Side-chain replacements in a nanobody modelled against a calponin-homology domain protein

The target was a calponin-homology (CH) domain-containing protein from Apocrita, with the sequence: MSAGAEIGDNNVGEIYAWLDQIPLSRPKRNVARDFSDGVLMAELLKRYYPRHVDVQNYIPGSSIAKKIDNWCTLNRKVFPKLNLKLSKETINKVAQSQPGAIEKVLSEVRSKIIRDCNADRNSMFKDCEDAGGDELLKHATNPEDSLNQTVPKKTFLKVKKELEEKTQAIHILLKKVEHLESMLRFKEQRIEDLASQIQLCAQKT

The starting nanobody, numbered sequentially rather than by an antibody scheme, was: QVQLQESGGGLVQAGGSLRLSCAASGSVFYGFAWTWYRQAPGKQREWVATMIYRGDTNYASSVEGRFTLSRDNAKNTVYLQMNSLKPEDTAVYYCNLASVTRSYWGQGTQVTVSS

Folding the sequences together gives this model.
Amino acid sequence: MSAGAEIGDNNVGEIYAWLDQIPLSRPKRNVARDFSDGVLMAELLKRYYPRHVDVQNYIPGSSIAKKIDNWCTLNRKVFPKLNLKLSKETINKVAQSQPGAIEKVLSEVRSKIIRDCNADRNSMFKDCEDAGGDELLKHATNPEDSLNQTVPKKTFLKVKKELEEKTQAIHILLKKVEHLESMLRFKEQRIEDLASQIQLCAQKT
Amino acid sequence: QVQLQESGGGLVQAGGSLRLSCAASGSVFYGFAWTWYRQAPGKQREWVATMIYRGDTNYASSVEGRFTLSRDNAKNTVYLQMNSLKPEDTAVYYCNLASVTRSYWGQGTQVTVSS
Repeated sequence: MSAGAEIGDNNVGEIYAWLDQIPLSRPKRNVARDFSDGVLMAELLKRYYPRHVDVQNYIPGSSIAKKIDNWCTLNRKVFPKLNLKLSKETINKVAQSQPGAIEKVLSEVRSKIIRDCNADRNSMFKDCEDAGGDELLKHATNPEDSLNQTVPKKTFLKVKKELEEKTQAIHILLKKVEHLESMLRFKEQRIEDLASQIQLCAQKT
Repeated sequence: QVQLQESGGGLVQAGGSLRLSCAASGSVFYGFAWTWYRQAPGKQREWVATMIYRGDTNYASSVEGRFTLSRDNAKNTVYLQMNSLKPEDTAVYYCNLASVTRSYWGQGTQVTVSS
């Protein structure tokens, strides 16, 4: 399954769970309606790309024309910086609160956020390699001399150690998330058990 | 881990109604959303409806007004009430329970709407 890439496949529940964790200025009771003017999308994008988004450019409005204007502004000023572009058809559908349309846009945005997180990680590795090895290799005019490395290896080993430390921290945090989800599951079961006991006592009267 | 079991599928005439059930074998806690998908023969699986933990529901345009999600927390079960069924609603219906980090799927239940 292509995670986050296609709205009609298997990721809508994940999109709704993701949205539920994001504090926004308005309630998310009906996502198609609540996102239709583009303002909540701008707020969401501001959290992940603060340098690309000025939320004051997006004014809440109930008219279709204002909703379309906000989405067109997003499509002109923000989405190109994310290598995304919404068609006029998609903009019309989201502005008219058509169910399914906003979920597709949110899926594409979520996928881009994930890819950018991965690209930042890869860029960090590339910078380390360039700083450590490539400077010495540039003094050598052929590939065989590239193995003559002294000072850049200290920088390489430092970044490698930092990567290992951060990788271990990520592993620990994932374990904590798993544990917390398990604790939540136990507590919710306890609540249901207590509620059932209350119902049984009420019935015996 | 959570296991999901769908039930309530079957054969129904156009204009009829069915209620699908999806029961979870474990606790469903904060941060999970219940989702129904469906897949007709030869087509991609499509989203039908989602209920978040707080109870807010969202529906695909093809079913809005005809389908209703509800749940029974005591039975750890979500229901999809399907009214005014059309032959186009014929599909295998899948229940999904997802958080940001986890996703669980049922085996599916067949719904067939005859003309």

No affinities were measured, and every structure and outcome described here is a prediction.

The Asp56Ser + Ser99Tyr mutant was a much poorer predicted binder than the starting design, which served as the reference. In CDR2, Asp56 had rested against target Arg29, while Ser99 of CDR3 had grazed target Glu14, Ala17 and Glu181. The mutant could not be placed reliably, perhaps because it lost a negative charge beside the arginine or gained a bulky ring.

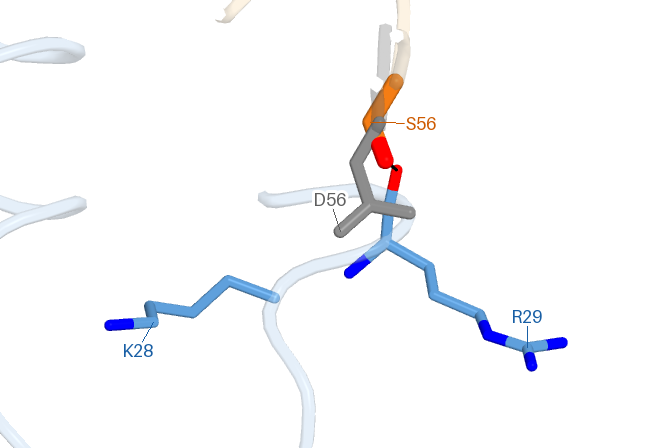
Asp56Ser near target Lys28 and Arg29, with the old side chain gray, the new one orange and target residues blue. Here and below, any dashes link polar atoms that lie close in one sampled model; the text follows the consensus of the predictions, so the two can differ.

Phe29Arg + Ala33Val, both in CDR1, came out ahead in the prediction and became the reference. Phe29 had packed against target Glu181, Leu184 and Arg185, whereas the arginine found no lasting partner. Binder Ser27 and Arg102 also lost their contacts with target Arg185 and Glu178, respectively. However, where Ala33 had only brushed target Gly13, the larger valine packed against helical Tyr16 and Ala17, a nonpolar fit that may have outweighed the losses.

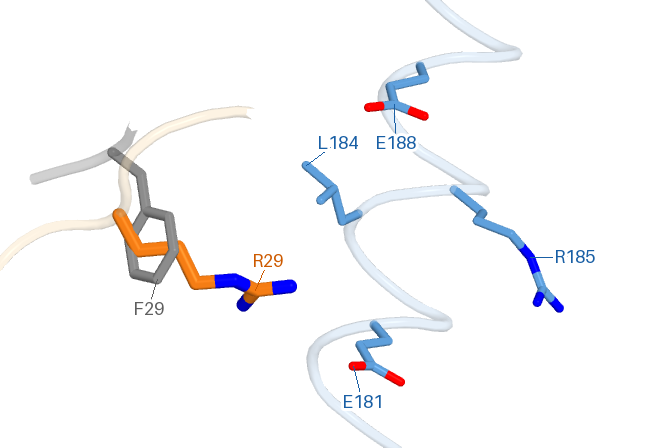
Phe29Arg beside target Glu181, Leu184, Arg185 and Glu188.

The calculation disfavored Tyr53Arg + Ser99Ala. The CDR2 arginine turned a marginal contact with target Asp20 into a salt bridge and a hydrogen bond to its backbone, while position 99 stayed peripheral. Binder Ala98 and Val100 gained contacts too, but binder Asn58 no longer packed against target Val31. An added salt bridge was thus no guarantee of a better prediction.

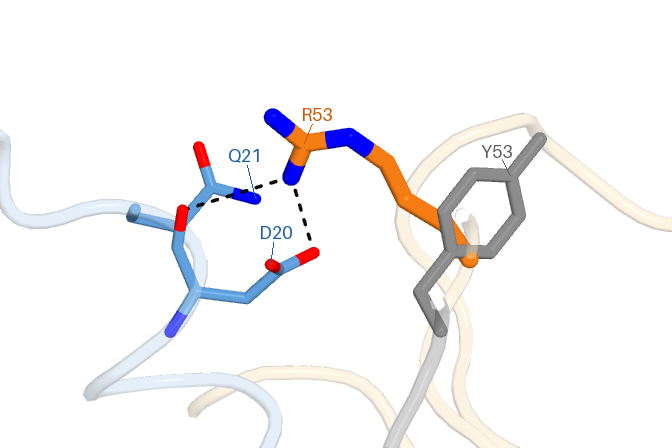
Tyr53Arg beside target Asp20 and Gln21.

Tyr53His + Asp56Asn came out behind the reference in the prediction. The histidine lost the tyrosine's light contact with target Asp20, and Asn56 still lay against target Arg29 but offered it no opposite charge. Binder Asn58 again lost its packing on target Val31, suggesting that this contact was sensitive to nearby changes in CDR2.

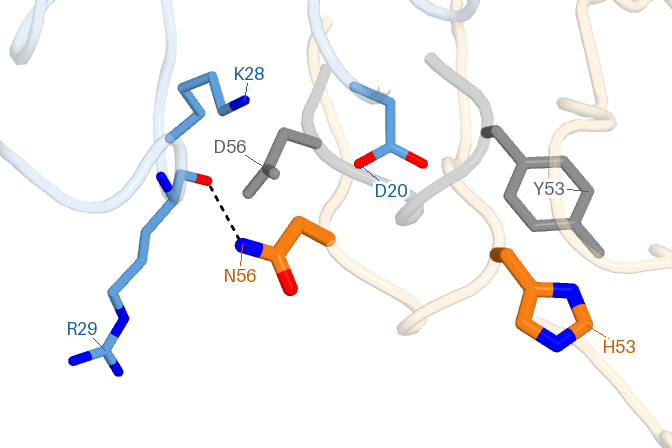
Tyr53His + Asp56Asn near target Asp20, Lys28 and Arg29.

Val33Ser + Arg54Leu was strongly disfavored by the calculation and gave no dependable complex. Serine removed the nonpolar bulk that had met target Tyr16 and Ala17, a plausible cause. The leucine, however, also removed a charge from CDR2, where Arg54 had lightly touched target Pro27.

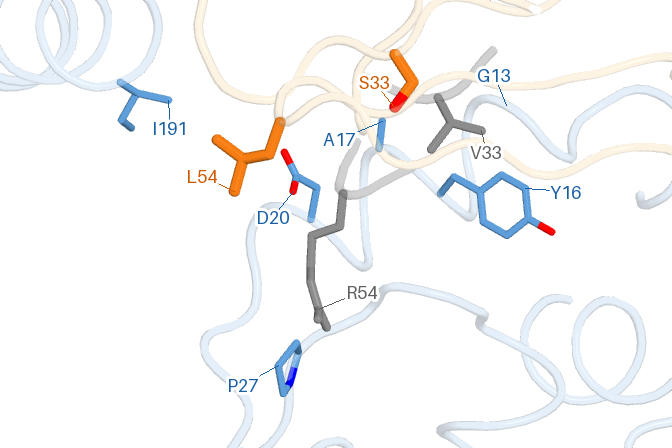
Val33Ser + Arg54Leu near target Tyr16, Ala17, Asp20 and Pro27.

Gly31Glu + Thr57Ala was a far poorer predicted binder, with no settled orientation. Gly31 of CDR1 had skimmed target Ala17 and Gln21, and Thr57 of CDR2 had skimmed target Arg29. Such faint contacts did not explain so large a decline.

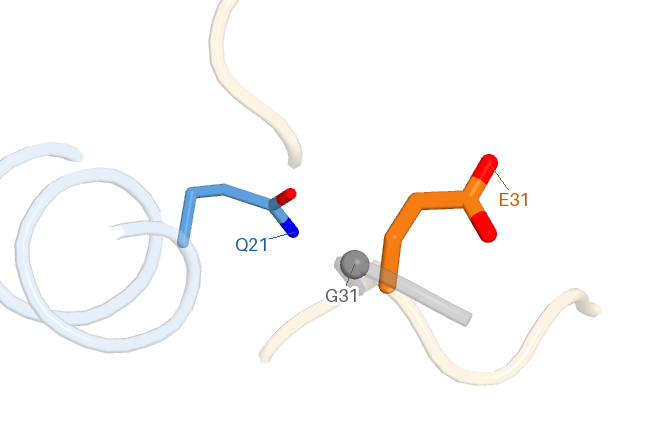
Gly31Glu laid onto the reference pose near target Gln21.

The prediction put Asp56Glu + Ala98Ile far behind and left its placement uncertain. Glutamate preserved the charge next to target Arg29 but lengthened the side chain. In CDR3, isoleucine added branched bulk where alanine had just reached target Ala17. Either replacement may have crowded the interface.

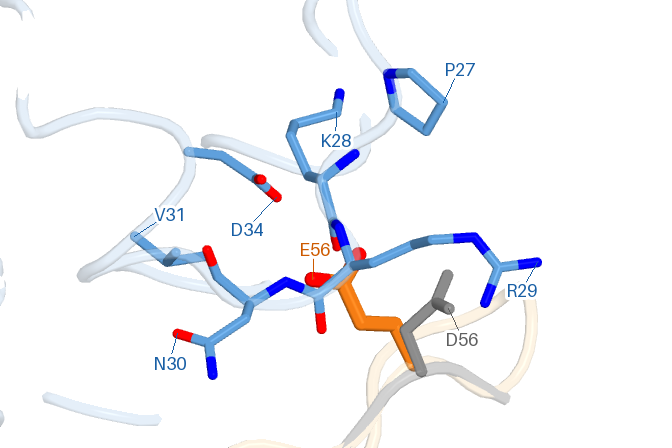
Asp56Glu laid onto the reference pose near target Lys28, Arg29 and Asn30.

Tyr30Phe + Gly31Ala was heavily disfavored by the calculation, although it removed only a hydroxyl and added only a methyl. Binder Tyr30 had lain at the fringe of target Asp20 and Gln21, and Gly31 at that of Ala17 and Gln21. No trustworthy complex emerged, and these contacts offered no clear reason.

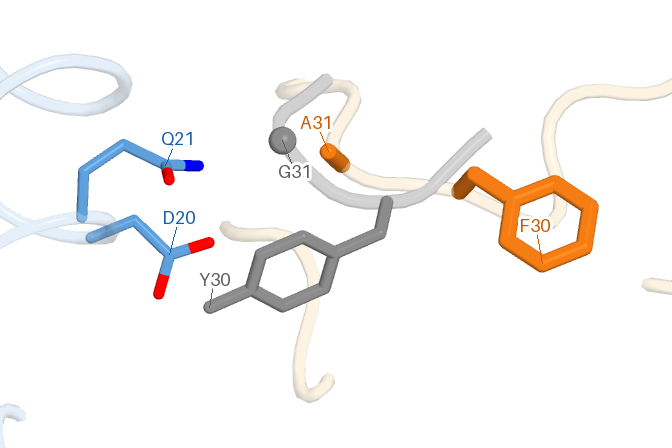
Tyr30Phe + Gly31Ala laid onto the reference pose near target Asp20 and Gln21.

Ile52Val + Tyr53Lys + Ala98Leu came out far behind in the prediction, without a reliable binding mode. Valine shortened a CDR2 side chain that had packed against target Tyr16 and Asp20, and lysine again brought positive charge to position 53. Leucine, like isoleucine before it, enlarged position 98 beside target Ala17, hinting at limited room there.

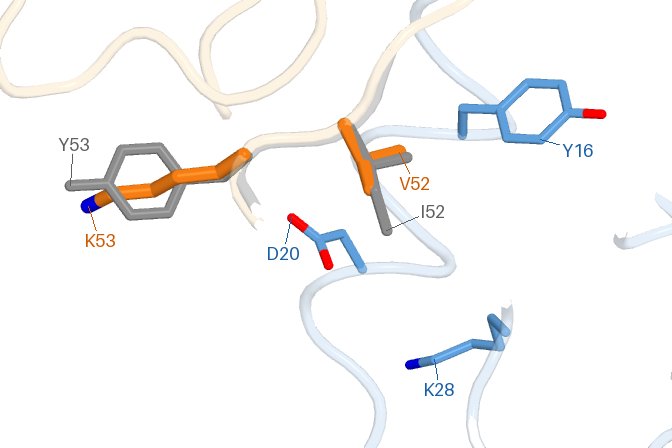
Ile52Val + Tyr53Lys laid onto the reference pose near target Tyr16, Asp20 and Lys28.

Asp56Trp + Tyr59Phe + Ser99Met was a much poorer predicted binder and could not be positioned with confidence. A large neutral ring replaced the acid beside target Arg29, while the other replacements altered glancing contacts with target Pro99 and Ala17. Every mutant lacking Asp56 had fared worse, although each carried other changes.

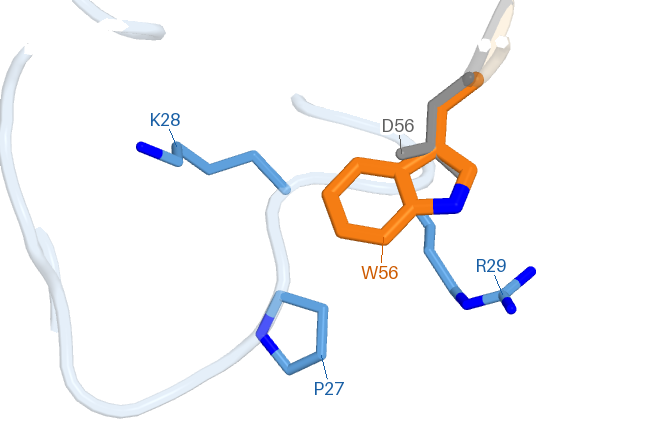
Asp56Trp laid onto the reference pose near target Pro27, Lys28 and Arg29.

Ile52Asn + Val100Lys was favored by the calculation and became the reference. Asn52 gave up the isoleucine's packing and only grazed target Asp20 and Lys28. In CDR3, Lys100 kept the valine's contacts with target Ala17 and Trp18, added a hydrogen bond to Gln21 and bonded to Arg110 through its own backbone. A long side chain with a polar tip seemed to suit this mixed surface. Binder Tyr37, Asn58 and Ala98 also gained contacts, with target Val12, the Arg29 backbone and Gly13, respectively.

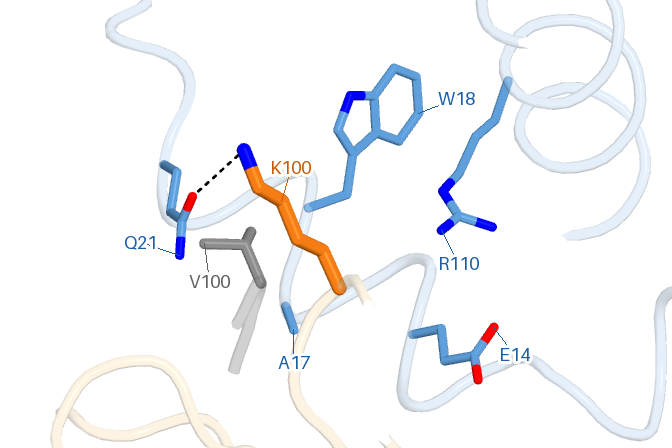
Val100Lys among target Ala17, Trp18, Gln21 and Arg110.

Arg29Phe, which restored the original CDR1 residue, was a poorer predicted binder. Neither side chain held a persistent target contact, so direct interactions did not account for the difference. This single replacement nevertheless showed that the calculation preferred arginine here, possibly because an exposed position suits a charged residue.

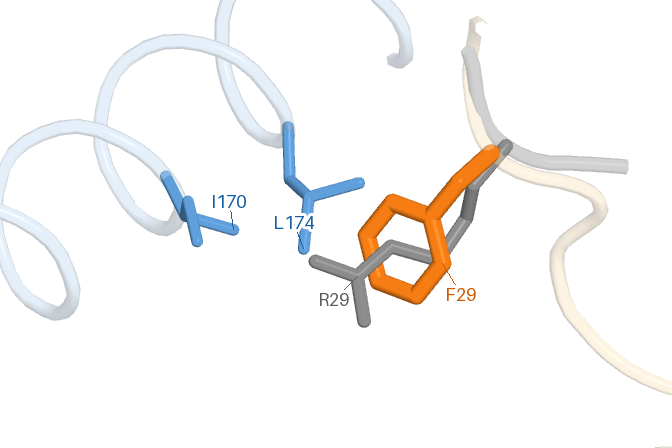
Arg29Phe near target Ile170 and Leu174, with the old binder laid onto the new pose.

Tyr53Ser came out ahead in the prediction and was carried forward. Whereas the tyrosine had scarcely reached target Asp20, serine hydrogen-bonded to it through both side chain and backbone. Neighboring binder Arg54 gained a hydrogen bond to the backbone of target Lys28, despite the proximity of their like charges. A small, neutral polar residue probably let CDR2 settle closer, and here the gain belonged to one replacement.

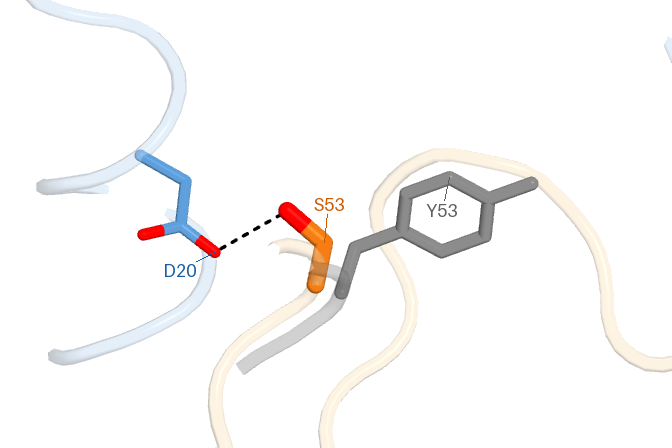
Tyr53Ser beside target Asp20, with the old binder laid onto the new pose.

Gly31Tyr + Thr57Ile + Lys100Asn was a better predicted binder and took over as the reference. Tyr31 brushed target Glu181 rather than Ala17, and Ile57 remained at the edge of target Arg29. Asn100 lost the packing on target Ala17 and Gln21 but kept Trp18 and both existing hydrogen bonds, and added a side-chain bond to Arg110. A neutral amide plausibly suited that arginine better than a lysine did, though the three replacements were not separated.

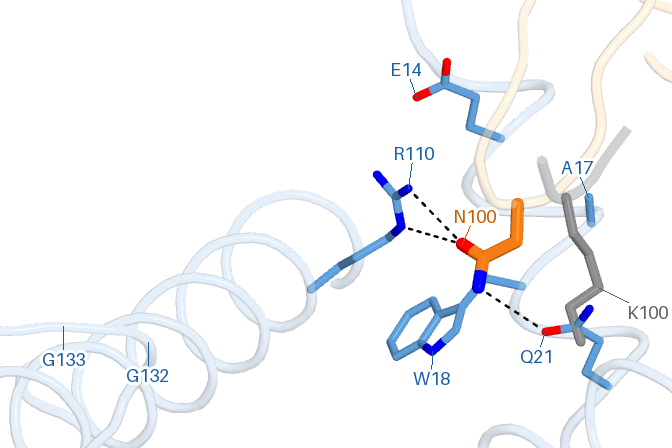
Lys100Asn among target Trp18, Gln21 and Arg110.

Arg29Gln + Tyr30Trp + Ser53Asn was about level in the prediction, so the reference was retained. Gln29 touched the target only lightly, as the arginine had. Trp30 kept the tyrosine's packing on target Leu184 and added packing and a hydrogen bond with Glu188. Asn53 preserved its backbone bond to target Asp20 but exchanged the side-chain bond for packing, so gains and losses may have cancelled.

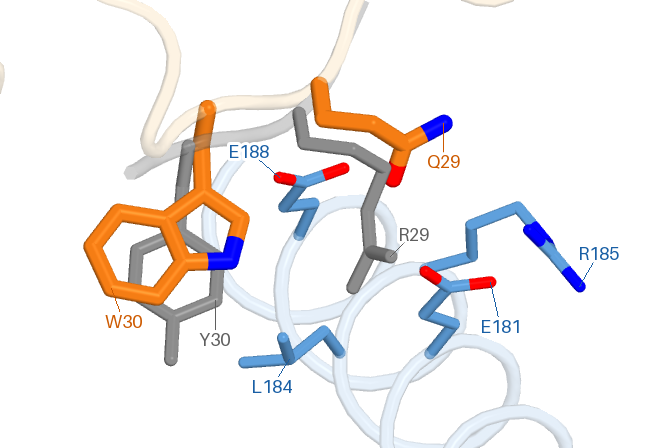
Arg29Gln + Tyr30Trp beside target Glu181, Leu184, Arg185 and Glu188.

The calculation strongly disfavored Arg29His + Tyr31His + Thr35Gln and found no convincing complex. Binder Arg29 and Tyr31 had both grazed target Glu181, while Thr35 of CDR1 had grazed target Gly13. The longer glutamine may have lacked room against that helix, although the histidines could also have contributed.

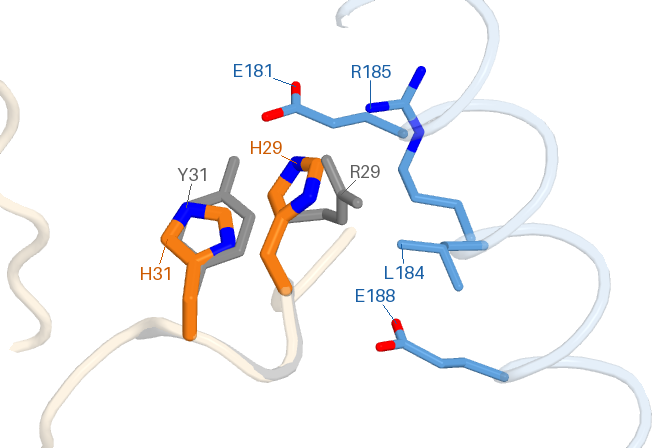
Arg29His + Tyr31His laid onto the reference pose near target Glu181, Leu184 and Arg185.

Tyr30Lys + Thr35Tyr + Asn52Thr fell far behind in the prediction, its orientation unresolved. Lysine removed the ring that had packed against target Leu184, and Thr52 altered faint contacts with target Asp20 and Lys28. Position 35 was again enlarged opposite target Gly13, consistent with crowding but not proof of it.

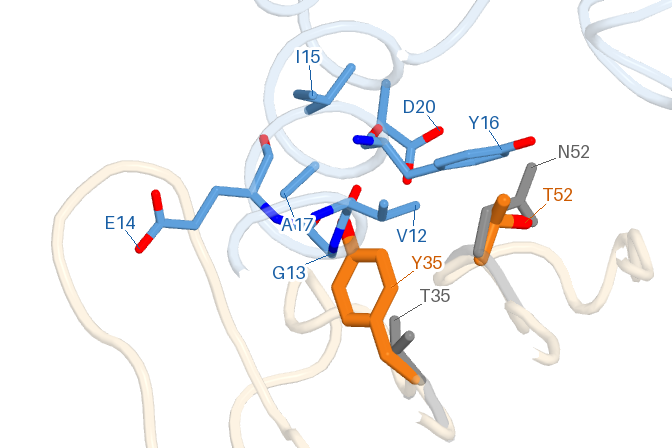
Thr35Tyr + Asn52Thr laid onto the reference pose near target Gly13, Tyr16 and Asp20.

The best design carried Phe29Arg + Gly31Tyr + Ala33Val + Ile52Asn + Tyr53Ser + Thr57Ile + Val100Asn. It was a far better predicted binder than the start, with a confidently modelled interface and the sequence: QVQLQESGGGLVQAGGSLRLSCAASGSVRYYFVWTWYRQAPGKQREWVATMNSRGDINYASSVEGRFTLSRDNAKNTVYLQMNSLKPEDTAVYYCNLASNTRSYWGQGTQVTVSS

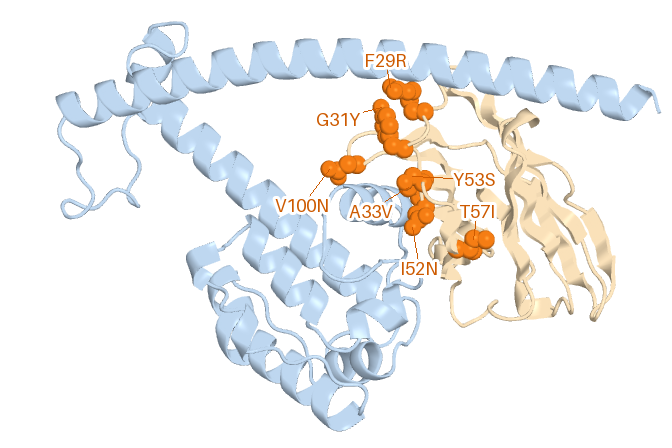
The final complex, with the target pale blue, the binder pale orange and side chains that differ from the start as orange spheres.

Overall, the predictions favored close packing along the target helix from Val12 to Gln21, bordered by hydrogen bonds. Binder Val33, Thr50 and Asn58 covered target Tyr16, and Asn58 also held the target backbone at Arg29 and Val31. The framework aromatics Tyr37 and Trp47, never varied, enclosed target Val12, while binder Tyr30 rested on target Leu184. Target Asp20 was best met by a small hydrogen-bonding residue at binder position 53, alongside a salt bridge from Arg54, and target Gln21 and Arg110 by a neutral amide at position 100. The calculation also preferred arginine to phenylalanine at binder position 29. On the weaker evidence of combined replacements, it favored keeping binder Asp56 beside target Arg29, and avoiding positive charge at position 53, loss of the nonpolar side chain at 33, and added bulk at 35, 98 and 99.